# Tuning an antibody Fv against PilZ

The target is the pilus assembly protein PilZ from Desulfuromonadia. Its binding site combines a helical surface with neighbouring loops and a short strand, mixing hydrophobic patches with charged side chains. All structures and binding effects here are computed estimates that only experiments could confirm.

Target sequence: MEIMEQRRFRRVSFVTESFIAAGNQRLKATLEDLSLRGALLTLAEEPPFAPGDSCSVSIALANSNIVLEFEAEVAHLRGMQVGVKIVRIDLDSMTHLRSIIEFNSAEPDEVRKELSFL

Starting Fv: VH: EVQLVESGGGLVQPGGSLRLSCAASGFTIRNKLMNWVRQAPGKGLEWVGEILNYGPIQTTHYAESVKGRFTISRDDSKNSLYLQMNSLKTEDTAVYYCARLGGTKYDSSGEFIGKPPWGQGTTVTVSS VL: DIVMTQTPLSLSVTPGQPASISCKSSQSLTLFENLTFLNWVLQKPGQSPQRLIYEASNRDSGVPDRFSGSGSGTDFTLKISRVEAEDVGVYYCMQILLTPTFGQGTKLEIK

Predicted structure:
């Protein structure tokens, strides 16, 4: 048995409205948590996705006009939950992602060190 | 027209304080990563710090050389960025710019902002 | 901090001739194999700095197509295919992956 690699990316609890899209479907979801590497989303029904599927994710920050967007790969599914791994993100969205993680982290300086593992 | 205009520079003695202002026009600073950058006489560019605000979220970061002495703040209703400088040293003598260092032609909300602006700079001289 | 090293620090070019500036970072600036946190900034004489290139290779609005940026990871190059008098100034590479840092600058002059 190989020792599981320790988590290198802090996950912060960040509950907000989001969307996940693949093919012709765009589904409303609730973001549950977020890291520099991925996100956990909850849908209203069992997700119509499989691990390895490509998708796009958009996350709205309440009381603002910011939309964080990235392309992702479905990493895992559990009931109504979809875990996704970020595959492609533009500079503006990465700036927002970094700030969200830092703001919601007890150790914001340590979050910037995580960038070396991406 | 997209502009940043700094003000508040001047001559101050070591140990003194100074507050710089940066007024933005032609775009809003809300939801954008804003920076202070300085340039000592005859020297290259040095990043001073950054602030990003949107909704309830605010993050700031500072260069090690100014951490604990400088504070960046903003007032979105005035579309302005500030740099409070305390415990000033002669090494802090520079032209101070506010700037947007990153970003594309469009922000994340789709607002066209062109190339990211730098202000014209305001000079801070720290000497006896 | 990420160290940015520019070569050369000074460059004197005959008008119409090409110029090339190298920038090396102490660690990779490329994330997700597609996002590179490298900018080129030009400060013309008596002016504020202005961004020229973003994400290693994208020209900002109004930048002539004789300017081209290339590279990824730790090695980056800015090329000017045909230098003109208006191109004089100091060119900085800078990274925004971590605490932003600048190269020392390359002063471009006309011979």
């Amino acid at each position: 048995m190989e020792i599981m690699e320790q988590r290198r990316f802090r996950r912060v609890s960040f509950v907000t409205e989001s969307f996940i899209a693949a093919g012709n479907q765009r589904l409303k979801a609730t973001l549950e948590d977020l890291s520099l590497r991925g996100a956990l989303l909850t849908l209203a029904e069992e997700p119509p996705f499989a691990p390895g599927d490509s998708c796009s994710v958009s996350i709205a920050l309440a009381n603002s006009n910011i939309v964080l967007e990235f392309e992702a790969e479905v990493a895992h599914l559990r009931g109504m939950q979809v875990g996704v791994k970020i595959v492609r993100i533009d500079l503006d969205s990465m700036t927002h992602l970094r700030s969200i993680i830092e703001f919601n982290s007890a150790e914001p300086d340590e979050v910037r060190k995580e960038l070396s593992f991406l | 027209e997209v502009q940043l205009v700094e003000s508040g520079g001047g001559l101050v003695q070591p140990g003194g304080s100074l507050r710089l202002s940066c007024a933005a026009s032609g775009f809003t600073i809300r939801n954008k990563l804003m920076n202070w950058v300085r340039q000592a006489p005859g020297k290259g560019l040095e990043w001073v710090g950054e602030i990003l605000n949107y909704g309830p979220i605010q993050t700031t970061h500072y260069a090690e050389s100014v951490k604990g002495r400088f504070t960046i703040s903003r007032d979105d209703s005035k579309n302005s960025l500030y740099l409070q400088m305390n415990s000033l040293k002669t090494e802090d003598t520079a032209v101070y710019y506010c700037a947007r260092l990153g970003g594309t032609k469009y922000d994340s909300s789709g607002e066209f902002i062109g190339k990211p602006p730098w202000g014209q700079g305001t000079t801070v001289t720290v000497s006896s | 901090d990420i160290v940015m090293t520019q070569t050369p620090l000074s460059l004197s070019v005959t008008p119409g001739q090409p110029a090339s500036i190298s920038c090396k970072s102490s660690q990779s600036l490329t994330l997700f194999e597609n996002l590179t946190f490298l900018n080129w900034v030009l400060q013309k004489p008596g002016q504020s700095p202005q961004r020229l290139i973003y994400e290693a290779s994208n020209r900002d609005s109004g930048v002539p197509d004789r300017f081209s940026g290339s590279g990824s990871g730790t090695d980056f190059t800015l090329k000017i295919s045909r230098v003109e008098a208006e191109d004089v100034g100091v060119y900085y590479c800078m990274q925004i992956l971590l605490t932003p840092t600048f190269g020392q600058g390359t002063k471009l002059e006309i011979k």

Antibody residues are marked HC (heavy chain) or LC (light chain) and numbered sequentially along each chain; unmarked residues belong to the target. Each round mutates the parent, the best design so far.

## Round 1

Q: What do HC E50Y, LC I96T and LC T99E do to the starting design?

A: Predicted affinity decreases. In the parent, HC E50 forms salt bridges with R98 and R112, LC I96 rests against L91, and LC T99 grazes R112. The variant has no reliable pose, but losing a charge partner and a hydrophobic contact may outweigh anything the new glutamate offers.

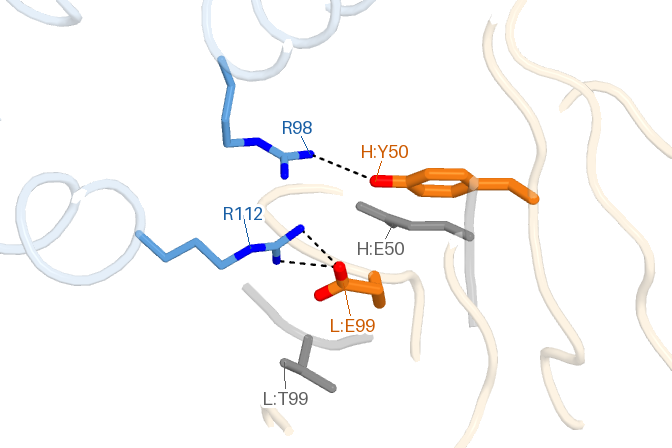
HC E50Y and LC T99E beside R98 and R112, with old side chains gray, new ones orange and target residues blue. Here and below, any dashes link polar atoms that lie close in one sampled model; some don't hold up in repeat predictions, and the text doesn't count them.

## Round 2

Q: How does HC Y54G fare with LC L98I?

A: Predicted binding is weaker. HC Y54, in CDR-H2, lies against L61, I66 and H96 and hydrogen-bonds to the H96 backbone, while LC L98 meets R112 and L115. The new geometry is uncertain, but glycine has no side chain to replace the tyrosine's contacts.

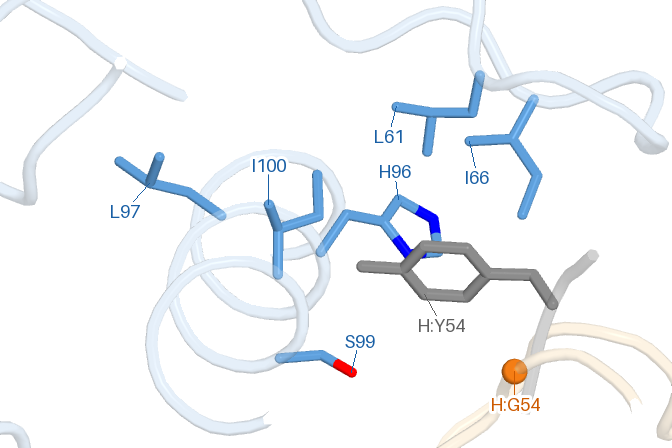
HC Y54G near L61, I66 and H96.

## Round 3

Q: What follows from HC P56M with LC L31M, F32W and L35F?

A: Predicted affinity decreases sharply. HC P56 only brushes F103, but the other three form a hydrophobic patch in CDR-L1. LC L31 touches L118, LC F32 covers I86, V87, I89 and L118, and LC L35 meets I89, D90, L91 and M94. Larger rings may crowd this patch, though no dependable model shows it.

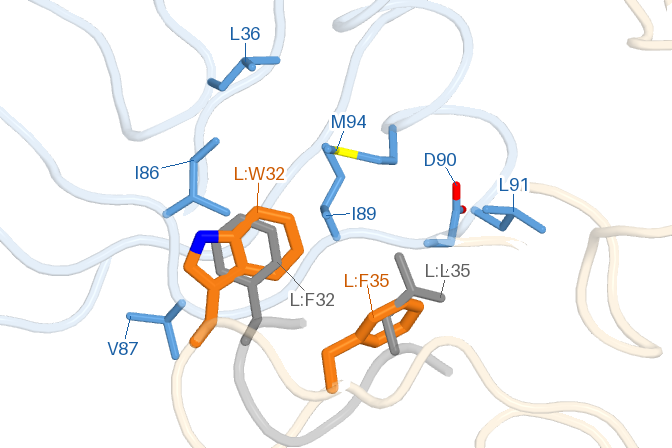
LC F32W and L35F near I86, I89, L91 and M94.

## Round 4

Q: What about two aspartates, HC Q58D and LC N34D?

A: This is expected to be a much weaker binder. In the parent, HC Q58 skims F103 and LC N34 leans on R88. The variant cannot be placed confidently, and those contacts do not explain so large a loss.

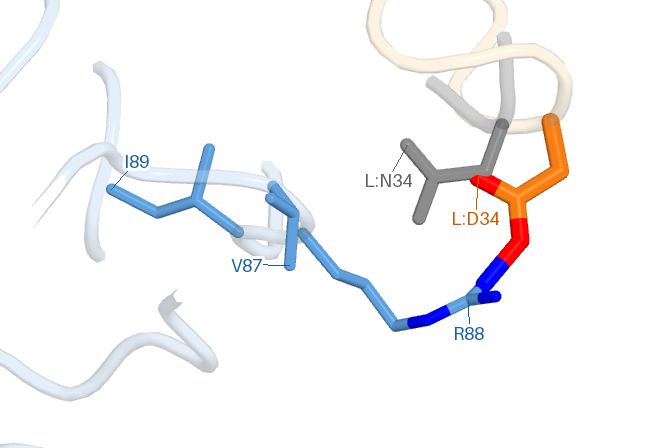
LC N34D beside V87, R88 and I89.

## Round 5

Q: Where do HC L33F, HC D107T and LC L35T lead?

A: Predicted binding is far weaker. HC L33 normally sits against T95, HC D107 hardly reaches D92, and LC L35 covers the patch around L91 and M94. Threonine may be too small and polar for that patch, or phenylalanine too bulky beside T95. No trustworthy pose settles it.

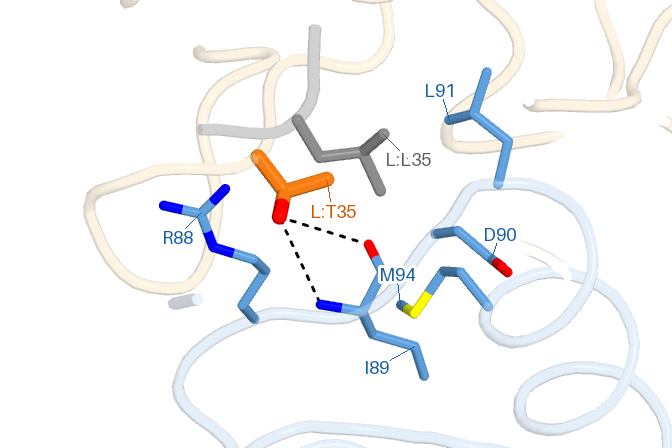
LC L35T near I89, L91 and M94.

## Round 6

Q: What happens with HC Y54V, Q58A and G103I, plus LC L97V?

A: Predicted affinity decreases steeply. The valines shorten HC Y54, which meets L61, I66 and H96, and LC L97, which meets L115. Alanine trims a light contact with F103, while isoleucine adds bulk near L91 and D92. With the pose unresolved, no single mutation can be blamed.

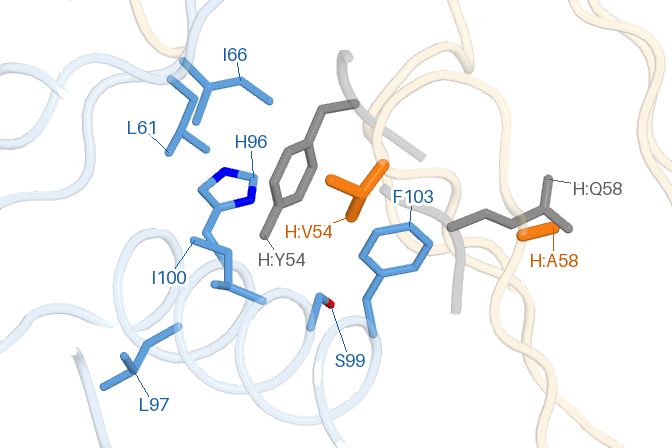
HC Y54V and Q58A with L61, I66, H96 and F103.

## Round 7

Q: How do LC L31Y, F37M and L97N compare with the parent?

A: Predicted affinity increases, and this becomes the parent. LC Y31 keeps the L118 contact, but LC M37 gives up most of the packing on L91 and M94, and LC N97 loosens from L115. HC E50 also loses its salt bridge to R112.

Meanwhile, LC E33 gains packing and a backbone-to-backbone hydrogen bond with V87, and LC N34 bonds to the I89 backbone. The benefit may come from CDR-L1 settling along the target's strand.

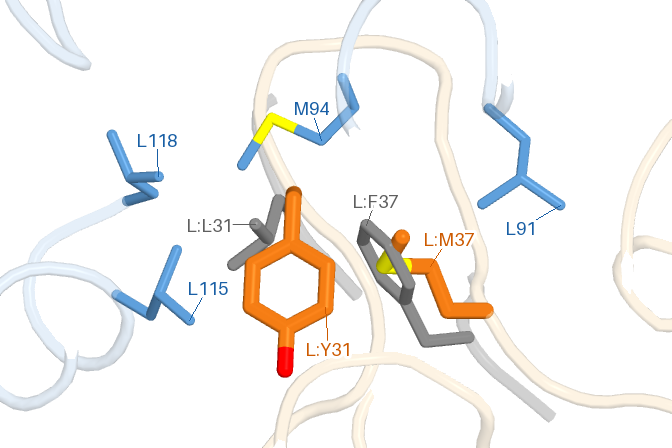
LC L31Y and F37M with L91, M94 and L118.

## Round 8

Q: What comes of HC G103Y and S109A in CDR-H3?

A: The variant is expected to be a weaker binder. Both positions stay peripheral, HC Y103 near L91 and D92, and HC A109 near N65. The cost may be indirect: although HC I57 gains F14, HC Y54 loses I100 and HC R100 loses its salt bridge with D92.

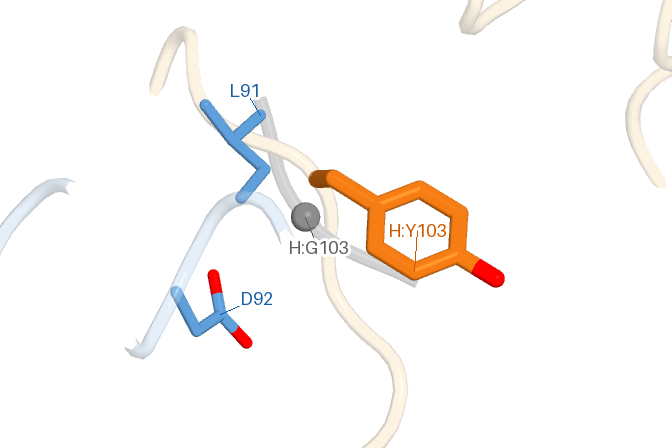
HC G103Y beside L91 and D92.

## Round 9

Q: What is the effect of HC G102E with LC E33M and N34Y?

A: Predicted binding is much weaker. The parent's LC E33 and N34 bond to the target backbone at V87 and I89, and HC G102 lies at the edge of L91. No clear pose emerges, but tyrosine probably cannot copy asparagine's short-reach hydrogen bond, and glutamate may sit poorly beside a leucine.

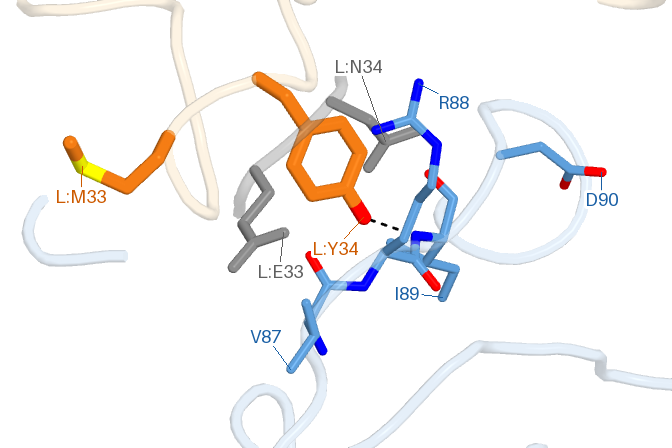
LC N34Y and E33M along V87, R88 and I89.

## Round 10

Q: And LC E33S with LC N34W?

A: Predicted affinity decreases greatly. LC E33 bonds to V87 through its backbone, which serine could also do, whereas tryptophan replaces the small amide beside R88 and I89 with a double ring. That makes tryptophan the likelier culprit, though the variant's placement is uncertain.

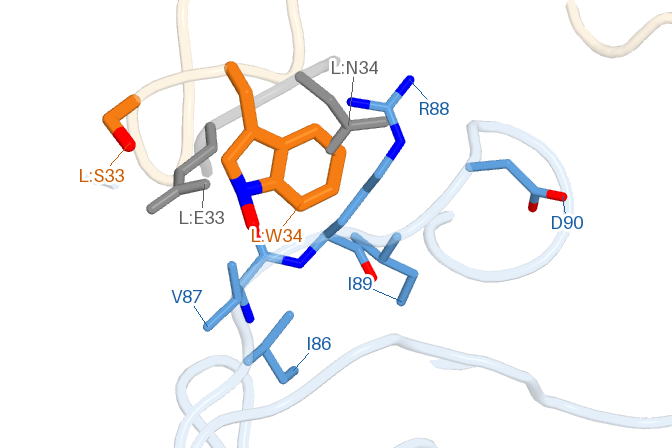
LC N34W and E33S near V87, R88 and I89.

## Round 11

Q: What if HC Q58D and LC N34D come with LC Y31L?

A: A far weaker binder is expected. Leucine and tyrosine at LC 31 have both contacted L118, so suspicion falls on the aspartates shared with round 4, near F103 and R88. The model gives no firm pose to separate their effects.

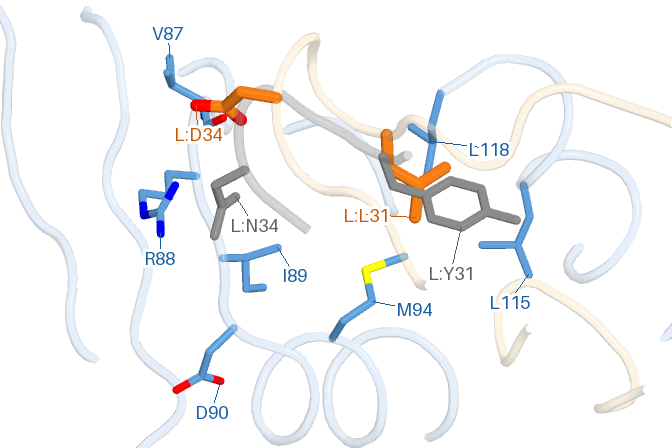
LC N34D and Y31L with R88, I89 and L118.

## Round 12

Q: How do two leucines, HC Y54L and LC N97L, perform?

A: Predicted binding is stronger, and both are carried forward. HC L54 keeps I100 and trades L61 for H96, while LC L97 restores packing against L115. HC N31 loses I66 but bonds to H96 through its backbone, HC E50 regains its salt bridge to R112, and HC I57 picks up F14. Both leucines plausibly suit their hydrophobic neighbours, so neither gets sole credit.

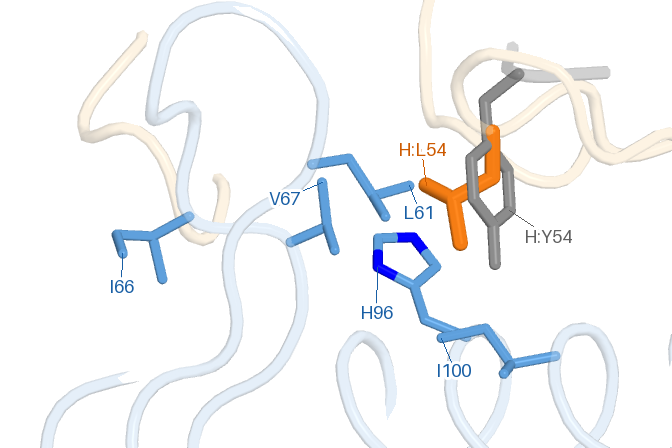
HC Y54L among L61, I66, H96 and I100.

## Round 13

Q: What results from HC L54W and G103V with LC F32I and N34W?

A: Predicted affinity decreases sharply. All four positions engage the target in the parent: HC L54 at H96 and I100, the HC G103 backbone at D92, LC F32 across the patch around I89, and LC N34 at R88 and I89. Crowding and lost aromatic coverage are both plausible, but there is no reliable structure to check.

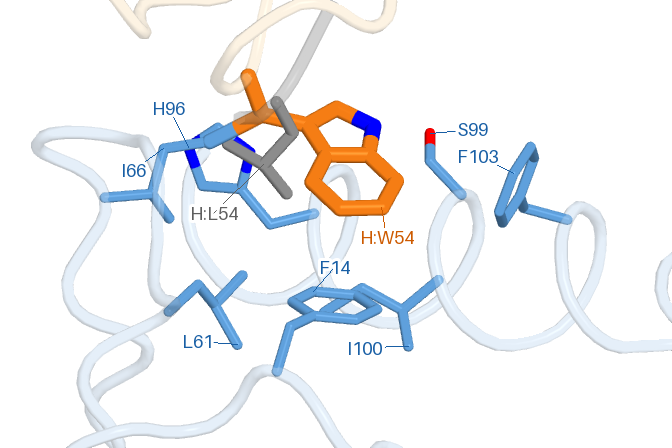
HC L54W near I66, H96, I100 and F103.

## Round 14

Q: What about HC T104S and L54T with LC Y31L and T99N?

A: This is expected to be a stronger binder, and it becomes the parent. HC T54 keeps H96 and I100, adds I66 and hydrogen-bonds to H96. LC N99 turns a glancing contact with R112 into a hydrogen bond, LC L31 reaches M94 as well as L118, and HC S104 stays marginal at D92.

Elsewhere, HC N31 gains N65 and I66 and HC L52 gains T95, while HC I57 loses F14, HC T59 loses F103 and HC R100 loses its D92 salt bridge. The new hydrogen bonds may outweigh these losses, though no mutation is tested alone.

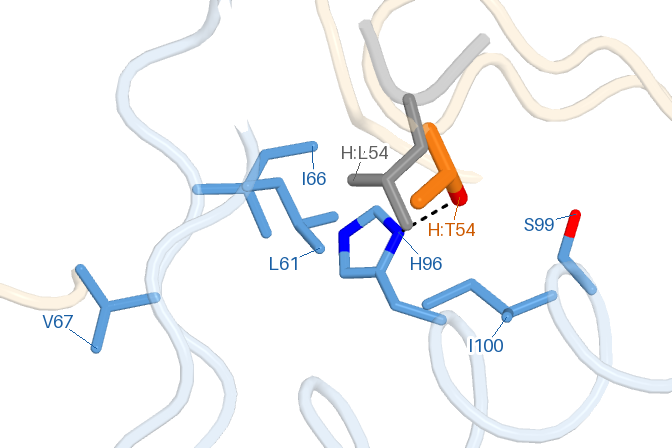
HC L54T beside I66, H96 and I100.

## Round 15

Q: What happens when two prolines change, HC P56G and LC P100R?

A: Predicted binding is weaker. HC G56 drops a faint contact with A62, and HC T54 slips off I66. LC P100 has no lasting target contact, but its replacement puts a positive charge near R98. Repulsion and a more flexible CDR-H2 may both contribute.

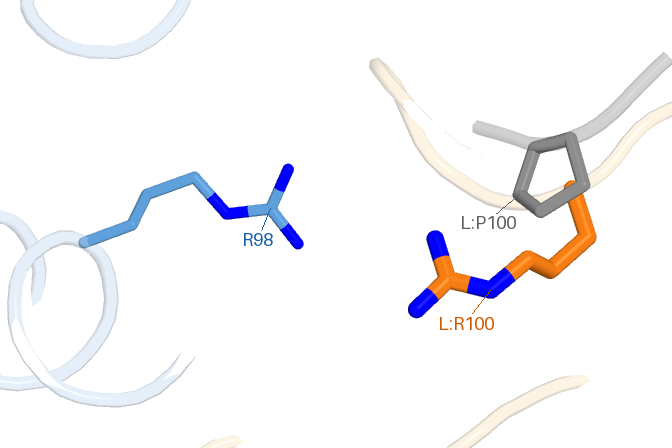
LC P100R near R98.

## Round 16

Q: How does LC N34D fare with HC I113Y?

A: Predicted affinity is essentially unchanged, so the parent stays. LC D34 keeps its packing on R88 and adds a salt bridge, while HC 113 makes no stable contact before or after. LC L35 gains I89, but HC N31 loses its bond to N65 and LC F32 loses M94, perhaps cancelling the gains. Tolerance of LC D34 here points toward HC Q58D in rounds 4 and 11, although the parents differ.

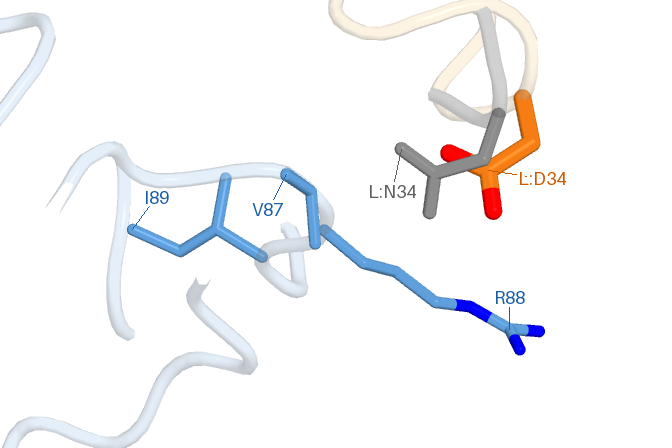
LC N34D next to V87, R88 and I89.

## Round 17

Q: What do HC N31Y, T54R, P56I and I57L do together?

A: Predicted binding is far weaker. HC Y31 keeps I66 and reaches S64 and the N63 backbone, but the bonds to N65 and H96 disappear. HC R54 keeps I100 and bonds to S99 while abandoning I66 and H96. HC I56 makes no lasting contact, and HC L57 holds F103 but loses I100.

HC L52 also leaves H96 and HC T59 stops packing against S99, though LC N34 bonds to the I89 backbone again. The broad retreat from H96 is a likely cause.

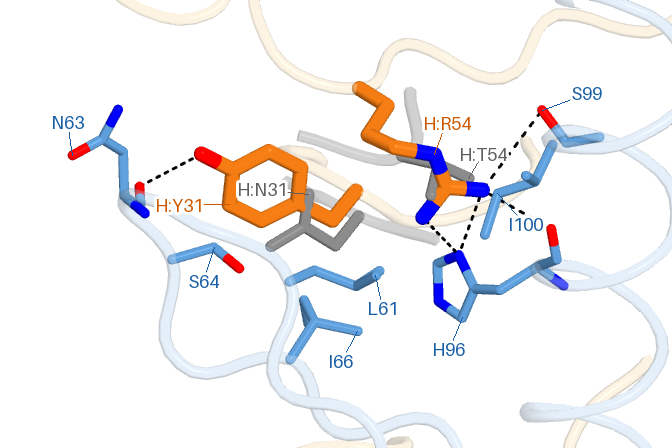
HC T54R and N31Y with N63, S64, I66, H96 and S99.

## What this target wants

The best design is the round 14 variant: VH: EVQLVESGGGLVQPGGSLRLSCAASGFTIRNKLMNWVRQAPGKGLEWVGEILNTGPIQTTHYAESVKGRFTISRDDSKNSLYLQMNSLKTEDTAVYYCARLGGSKYDSSGEFIGKPPWGQGTTVTVSS VL: DIVMTQTPLSLSVTPGQPASISCKSSQSLTLFENLTMLNWVLQKPGQSPQRLIYEASNRDSGVPDRFSGSGSGTDFTLKISRVEAEDVGVYYCMQILLNPTFGQGTKLEIK

It differs from the start by HC Y54T, HC T104S, LC F37M and LC T99N. Its predicted binding is much stronger, and its interface is modelled with confidence.

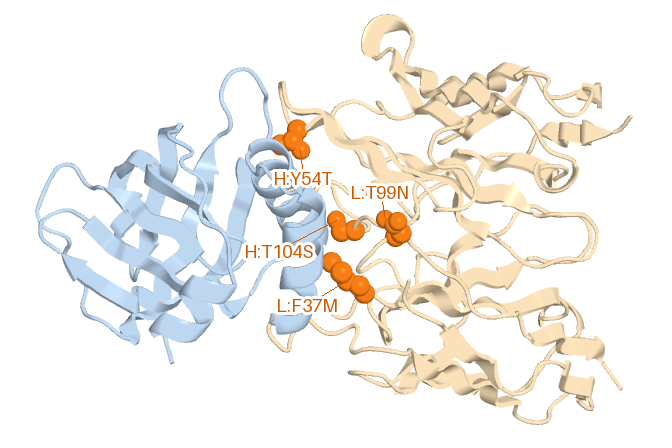
The final complex, with the target pale blue, the binder pale orange and side chains that differ from the start as orange spheres.

On the heavy chain, the predictions favor compact side chains that combine packing with hydrogen bonds around H96: HC N31, L52 and T54. Size alone is not the rule at HC 54, since leucine and threonine appear in favorable combinations but valine in an unfavorable one. Aliphatic HC L33 and I57 cover T95, I100 and F103, while polar HC T59 and H61 bond to S99, E102 and R112.

On the light chain, they favor hydrophobic coverage of I86, I89, L91, M94 and L118 by LC L31, F32, L35, M37 and I96. They also favor leucines at LC 97 and 98 against L115 and R112, a small polar residue at LC 34 beside R88, and a hydrogen-bond partner for R112 at LC 99.

The predictions disfavor large aromatics at LC 34, tryptophan or arginine at HC 54, aspartate at HC 58, positive charge near R98, and the tested replacements of LC F32 and L35. Because every round combines mutations, each of these preferences remains an inference.